# Nanobody variants against a Lactobacillales YokE-like PH domain-containing protein

The nanobody covers a surface of mostly β-strands, bordered by loops and helical residues, on a YokE-like PH domain-containing protein from Lactobacillales. All structures and binding effects described here are computed, and none is measured.

Target sequence: MGLIVQHDEIISLLKKLDIYNGDELIIYVTLKVSQPLYVRMNYLNLDNYIVQGAWLAINDNDIKILPVNQLGKLIDDVSVICQDDIDDFSIKKNLLLYTISIADLKGSVVQFRVSSKVLGNKKHHEDFLKLLNKMR

Starting nanobody: DVQLVESGGGLVQAGGSLRLSCAASGFLFAFAVLYWGRQAPGKGREWVSGISGKDGRTAYASSVKGRFTISRDNAKNTLYLQMNNLKPEDTALYYCAKVLRSQGGKVYWGQGTQVTVSS

Predicted complex (target, then binder):
Amino acid sequence: MGLIVQHDEIISLLKKLDIYNGDELIIYVTLKVSQPLYVRMNYLNLDNYIVQGAWLAINDNDIKILPVNQLGKLIDDVSVICQDDIDDFSIKKNLLLYTISIADLKGSVVQFRVSSKVLGNKKHHEDFLKLLNKMR
Amino acid sequence: DVQLVESGGGLVQAGGSLRLSCAASGFLFAFAVLYWGRQAPGKGREWVSGISGKDGRTAYASSVKGRFTISRDNAKNTLYLQMNNLKPEDTALYYCAKVLRSQGGKVYWGQGTQVTVSS
Repeated sequence: MGLIVQHDEIISLLKKLDIYNGDELIIYVTLKVSQPLYVRMNYLNLDNYIVQGAWLAINDNDIKILPVNQLGKLIDDVSVICQDDIDDFSIKKNLLLYTISIADLKGSVVQFRVSSKVLGNKKHHEDFLKLLNKMR
Repeated sequence: DVQLVESGGGLVQAGGSLRLSCAASGFLFAFAVLYWGRQAPGKGREWVSGISGKDGRTAYASSVKGRFTISRDNAKNTLYLQMNNLKPEDTALYYCAKVLRSQGGKVYWGQGTQVTVSS
């Protein structure tokens, strides 16, 4: 139960890599299992089609993807998608869950599932609400 | 869910002006490529003007260039179309649209706002 990543840990990794902007909204997401492999390979540095989770750090200029292993720990392999490469970032609510869709200009689409709350991480909910409000 | 809601249409005399607004939700507005289209009675849809996300580059149909100005306010998630020197041939249902260029050109449309220009 002490395996869930905290925002300070995510921010520390982004700072270590010199890619922290200070204005990111940071949320936890899971990959949809049914997505084609090529979509997963384009946005995540994961060779596995099996569902895994990630943290998204989002601002107006880029999206940073910080994958986690099956124990919920950060994998030291961060992907950055710059605004110039993004065609869409949208959200749809399905009952109690949300789907985030990110599309690039090359035709790749990745979809994530997001719960409004994450057990053991209050800041996820705060940032998710800010993200929803930013899309109003 | 992606929503686009237009407003600001109405009846105006030729030579007059109107400003259309499109309130957007359900996506990160700053990343989106947006445009205005119109459909006159008995005619097909016509692209009017577009604006890119980050750098704000604009394009216009030749029939409106110099008279219409597209703009966006990313803080308010709102797209605008300033229409000046209106002509009766500008009479149409005006709608905003969001294009997914990478997804086979899938388009999300608003329901539109009517502009009627009297001679």

Numbering is sequential along each chain and follows no antibody scheme. The binder's CDR1 loop pairs backbone to backbone with target Phe89 and Ile91, CDR2 lies beside target Gln83, and CDR3 meets target Asp87 and Asp88. Each candidate is compared with the working design, the best sequence so far, and a mutation is carried forward only where stated.

## 1. Asparagine in place of Lys98

Binder Lys98, in CDR3, forms a salt bridge with target Asp88. The asparagine variant is predicted to bind far less strongly. No reliable bound arrangement emerges, plausibly because a short, neutral amide cannot replace the charge pair.

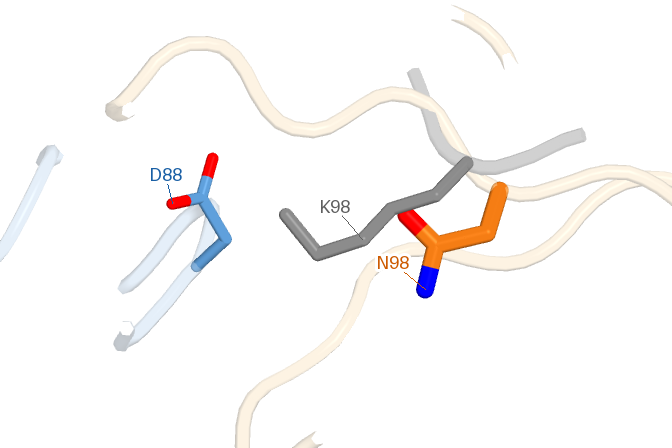
Asparagine (orange) in place of binder Lys98 (gray), with target Asp88 (blue). These views use one predicted model apiece and draw its polar contacts as dashes; some don't hold up in repeat predictions, and the text doesn't count them.

## 2. Tryptophan in place of Leu28

In CDR1, Leu28 rests against target Phe89, Lys134 and Met135 and shares a backbone hydrogen bond with Phe89. On the predictions, tryptophan is a gain for binding, and it enters the working design.

These contacts persist, while the indole also reaches target Leu25, Ile58, Asn59 and Leu131 and hydrogen-bonds to Asp60. It probably fills a largely hydrophobic pocket that leucine only partly occupies. Nearby, binder Ala30 now touches target Asp60, and binder Phe31 touches target Ile58.

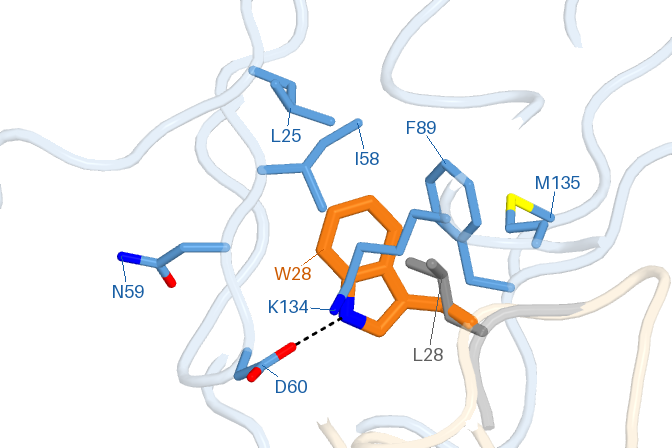
Tryptophan in place of Leu28, with target Leu25, Ile58, Asp60 and Phe89.

## 3. Phenylalanine in place of Ser102

Ser102 of CDR3 lies against target Asp87, hydrogen-bonding to it through both backbone and side chain. The phenylalanine variant shows poorer predicted binding. The ring meets target Leu105, which apparently does not compensate for losing both hydrogen bonds.

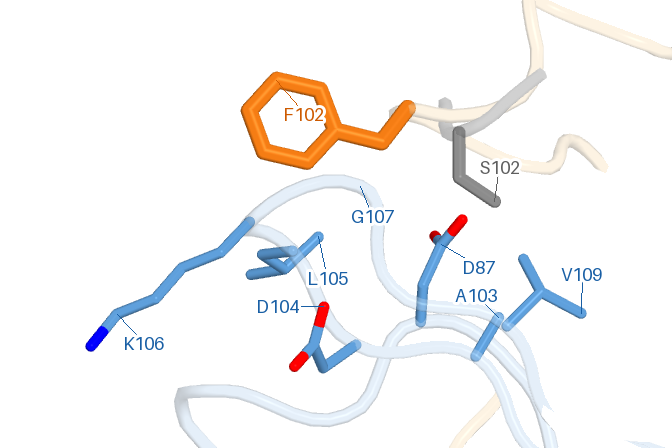
Phenylalanine in place of Ser102, with target Asp87 and Leu105.

## 4. Threonine in place of Ser102

This mutation adds a methyl group to the same serine beside target Asp87. The variant is expected to bind about as strongly, and serine stays. Threonine keeps both hydrogen bonds and trades packing against Asp87 for target Leu105 and Gly107, seemingly an even exchange. Binder Arg101 gains a salt bridge to Asp87 without evident net benefit.

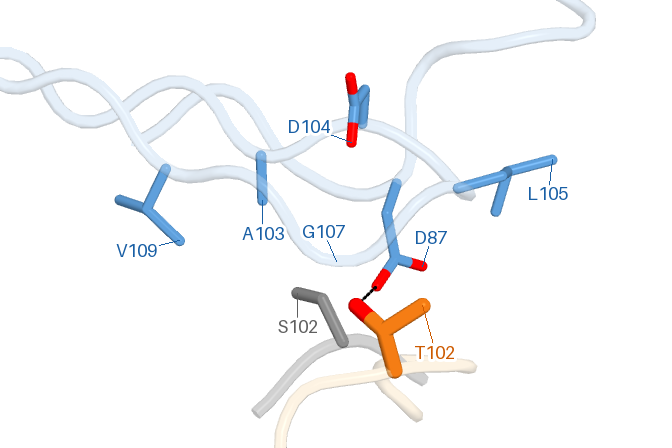
Threonine in place of Ser102, with target Asp87, Leu105 and Gly107.

## 5. Threonine in place of Leu100

Leu100 of CDR3 sits against target Asp88. As modelled, threonine is a loss for binding. It still touches Asp88, so the local contacts explain little. Elsewhere, binder Lys54 loses a salt bridge to target Asp84, which may contribute.

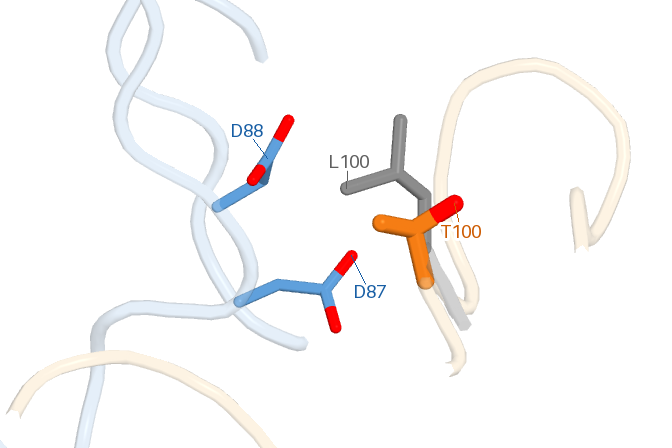
Threonine in place of Leu100, with target Asp87 and Asp88.

## 6. Glycine in place of Ser102

Glycine removes the side chain through which binder Ser102 touches and hydrogen-bonds to target Asp87. The variant shows better computed binding and becomes the working design. Only the backbone hydrogen bond remains, so the hydroxyl appears dispensable. No new contact explains the gain, although glycine may let the loop turn with less strain.

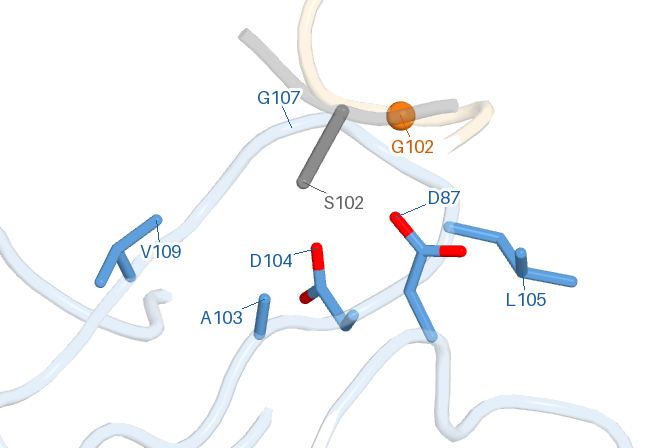
Glycine in place of Ser102, with target Asp87, Asp104 and Leu105.

## 7. Proline in place of Leu100

Binder Leu100 now contacts both Asp87 and Asp88 of the target. The proline variant is predicted to bind much less strongly. It cannot be placed on the target with confidence. Proline restricts the backbone and lacks an amide hydrogen, either of which could distort CDR3.

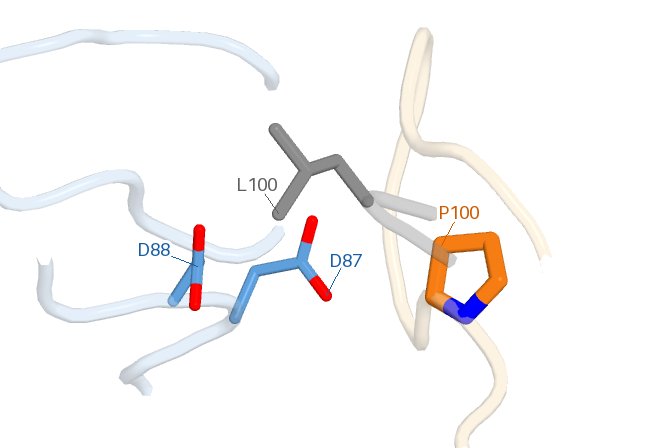
Proline in place of Leu100, with target Asp87 and Asp88.

## 8. Histidine in place of Gly102

Binder Gly102 makes a backbone hydrogen bond to target Asp87. By the calculations, histidine is a loss for binding. It keeps that bond, adds another from its side chain and touches target Asp87, Ala103 and Gly107. However, binder Leu100 loses contact with Asp87 and binder Lys54 loses its salt bridge, suggesting that bulk here shifts the wider interface.

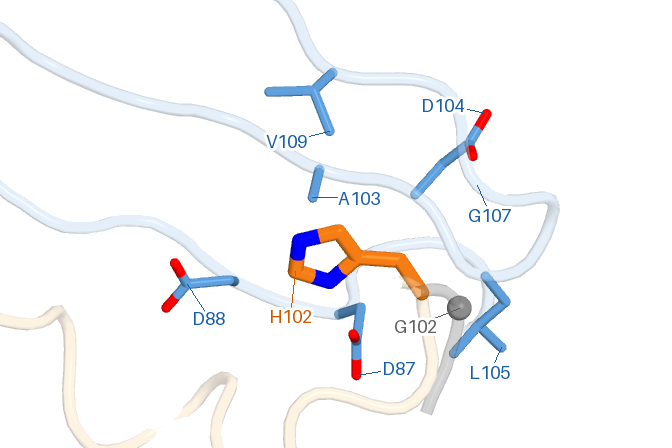
Histidine in place of Gly102, with target Asp87, Ala103 and Gly107.

## 9. Threonine in place of Lys54

Lys54 of CDR2 lies against target Asp84 and forms a salt bridge with it. The threonine variant shows poorer modelled binding. The new side chain touches target Gln83 instead, and probably lacks the reach and charge that suit lysine to this polar edge.

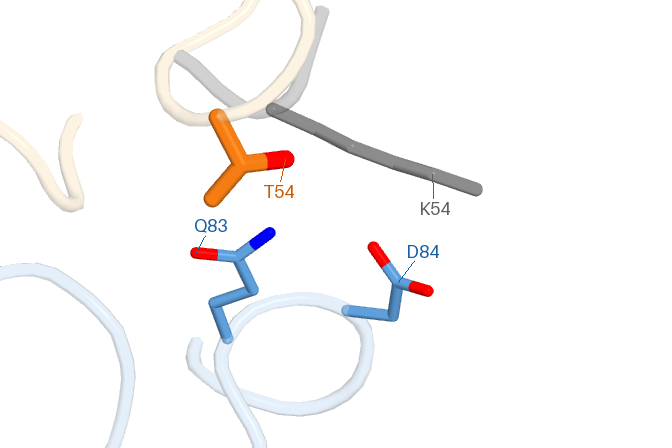
Threonine in place of Lys54, with target Gln83 and Asp84.

## 10. Aspartate in place of Ala30

Ala30 of CDR1 rests against target Asp60. The aspartate variant is expected to bind far less strongly. Although it forms a salt bridge with target Lys134, it brings a negative charge close to Asp60, and repulsion is the likely cost. Binder Trp28 also loses its hydrogen bond to Asp60, and binder Lys54 its salt bridge.

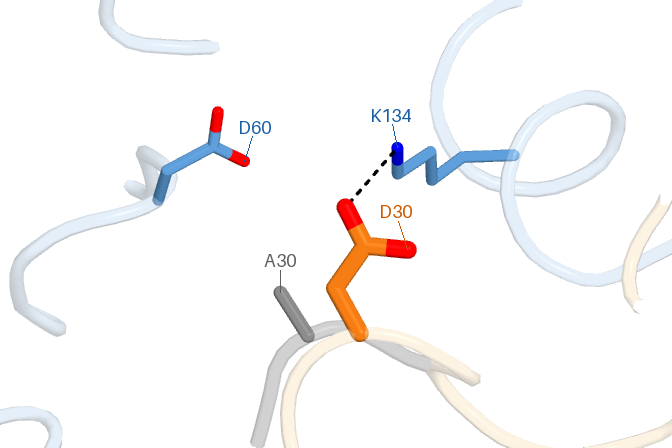
Aspartate in place of Ala30, with target Asp60 and Lys134.

## 11. Tyrosine in place of Phe27

The ring of CDR1 residue Phe27 lies on target Ser90. The predictions count tyrosine as a loss for binding. It meets the same serine, and the contacts leave the cost of the added hydroxyl unexplained.

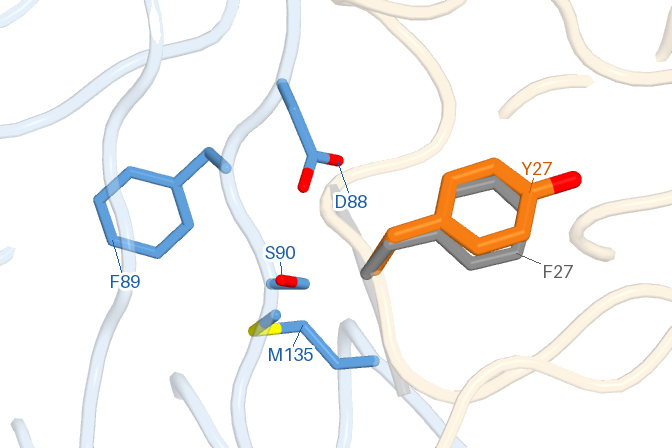
Tyrosine in place of Phe27, with target Asp88, Phe89 and Ser90.

## 12. Glutamate in place of Gly53

Gly53 of CDR2 only grazes target Gln83. The glutamate variant shows essentially unchanged predicted binding, and glycine stays. Contact with Gln83 remains marginal, so the position seems too peripheral for this side chain to matter.

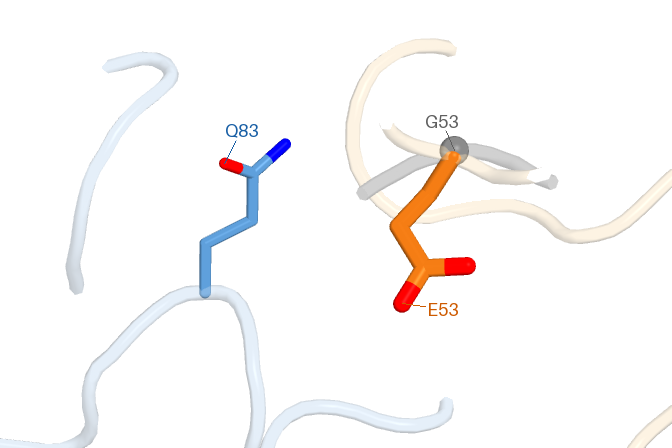
Glutamate in place of Gly53, with target Gln83.

## 13. Valine in place of Gly26

Gly26 of CDR1 forms backbone hydrogen bonds with target Ile91 and Met135. The valine variant is computed to bind far less strongly. No dependable complex results, and a branched side chain probably prevents the close approach or backbone shape that these bonds require.

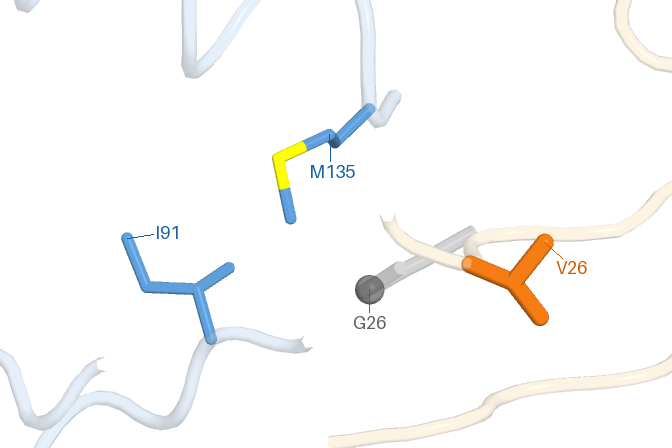
Valine in place of Gly26, with target Ile91 and Met135.

## 14. Valine in place of Ala30

This mutation enlarges binder Ala30 where it touches target Asp60. As modelled, valine is a gain for binding, and it joins the working design. It also rests on Asp60, perhaps covering it more fully without adding charge. Binder Lys54 loses its salt bridge to target Asp84, so that pair appears not to be essential.

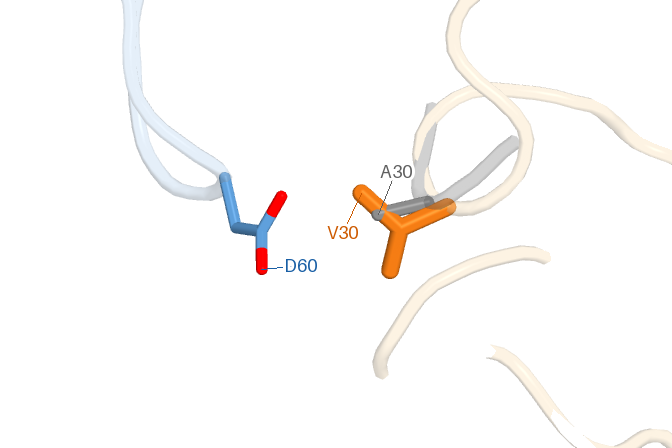
Valine in place of Ala30, with target Asp60.

## 15. Alanine in place of Trp28

Binder Trp28 sits among target Leu25, Ile58, Asn59, Phe89, Leu131 and Lys134, with hydrogen bonds to Asp60 and the Phe89 backbone. The alanine variant shows far poorer predicted binding. Its position on the target is uncertain, presumably because a methyl group leaves the pocket mostly empty.

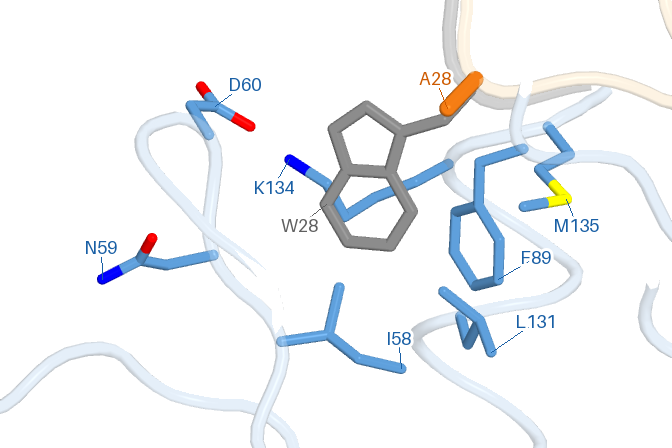
Alanine in place of Trp28, with target Ile58, Asp60, Phe89 and Leu131.

## 16. Glutamine in place of Trp28

Here an amide replaces the binder's indole in the same pocket, beside target Asp60 and Phe89. The glutamine variant is expected to bind much less strongly. Again, no trustworthy complex emerges. Glutamine can donate a hydrogen bond, so the missing feature is probably the large nonpolar surface.

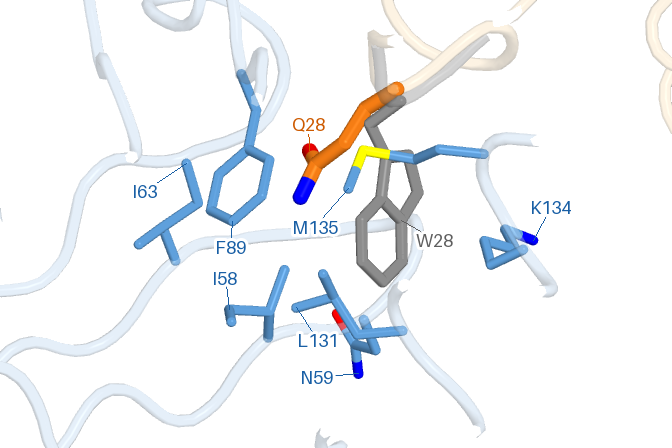
Glutamine in place of Trp28, with target Ile58, Ile63, Phe89 and Leu131.

## The resulting design and the target's preferences

The best design overall carries tryptophan in place of Leu28, valine in place of Ala30 and glycine in place of Ser102. Its predicted binding is far better than that of the starting nanobody, and its interface is modelled with confidence.

Final nanobody: DVQLVESGGGLVQAGGSLRLSCAASGFWFVFAVLYWGRQAPGKGREWVSGISGKDGRTAYASSVKGRFTISRDNAKNTLYLQMNNLKPEDTALYYCAKVLRGQGGKVYWGQGTQVTVSS

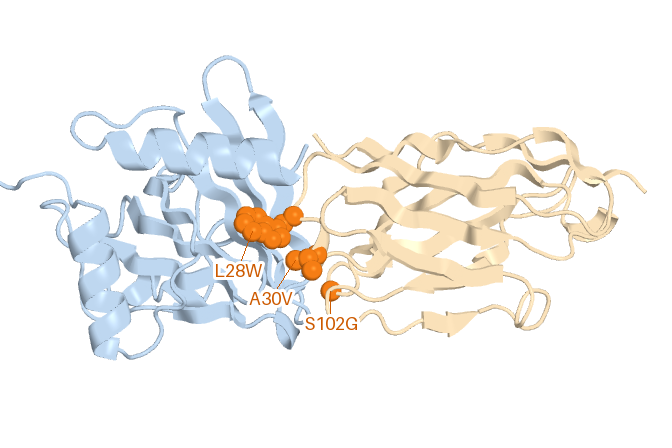
The final complex, with the target pale blue, the binder pale orange and the mutations at positions 28, 30 and 102 as orange spheres.

In the binder's CDR1, the predictions favor glycine at 26 for backbone pairing, phenylalanine over tyrosine at 27, tryptophan at 28 to fill the pocket beside target Phe89, and a compact nonpolar residue such as valine at 30. Binder Phe31 adds packing against target Ile63, Ile86 and Phe89, although no candidate varies it.

Along the target's acidic Asp87 and Asp88, they favor binder lysine at 98 for its charge, leucine at 100 for packing and glycine at 102, where a backbone hydrogen bond suffices. In CDR2, lysine is preferred to threonine at 54, where it ends up hydrogen-bonded to target Asn61, while position 53 tolerates glutamate.

The predictions disfavor bulky rings at binder position 102 and threonine at 100. They weigh most heavily against branching at 26, a small or flexible polar side chain at 28, negative charge at 30, loss of the positive charge at 98 and proline at 100.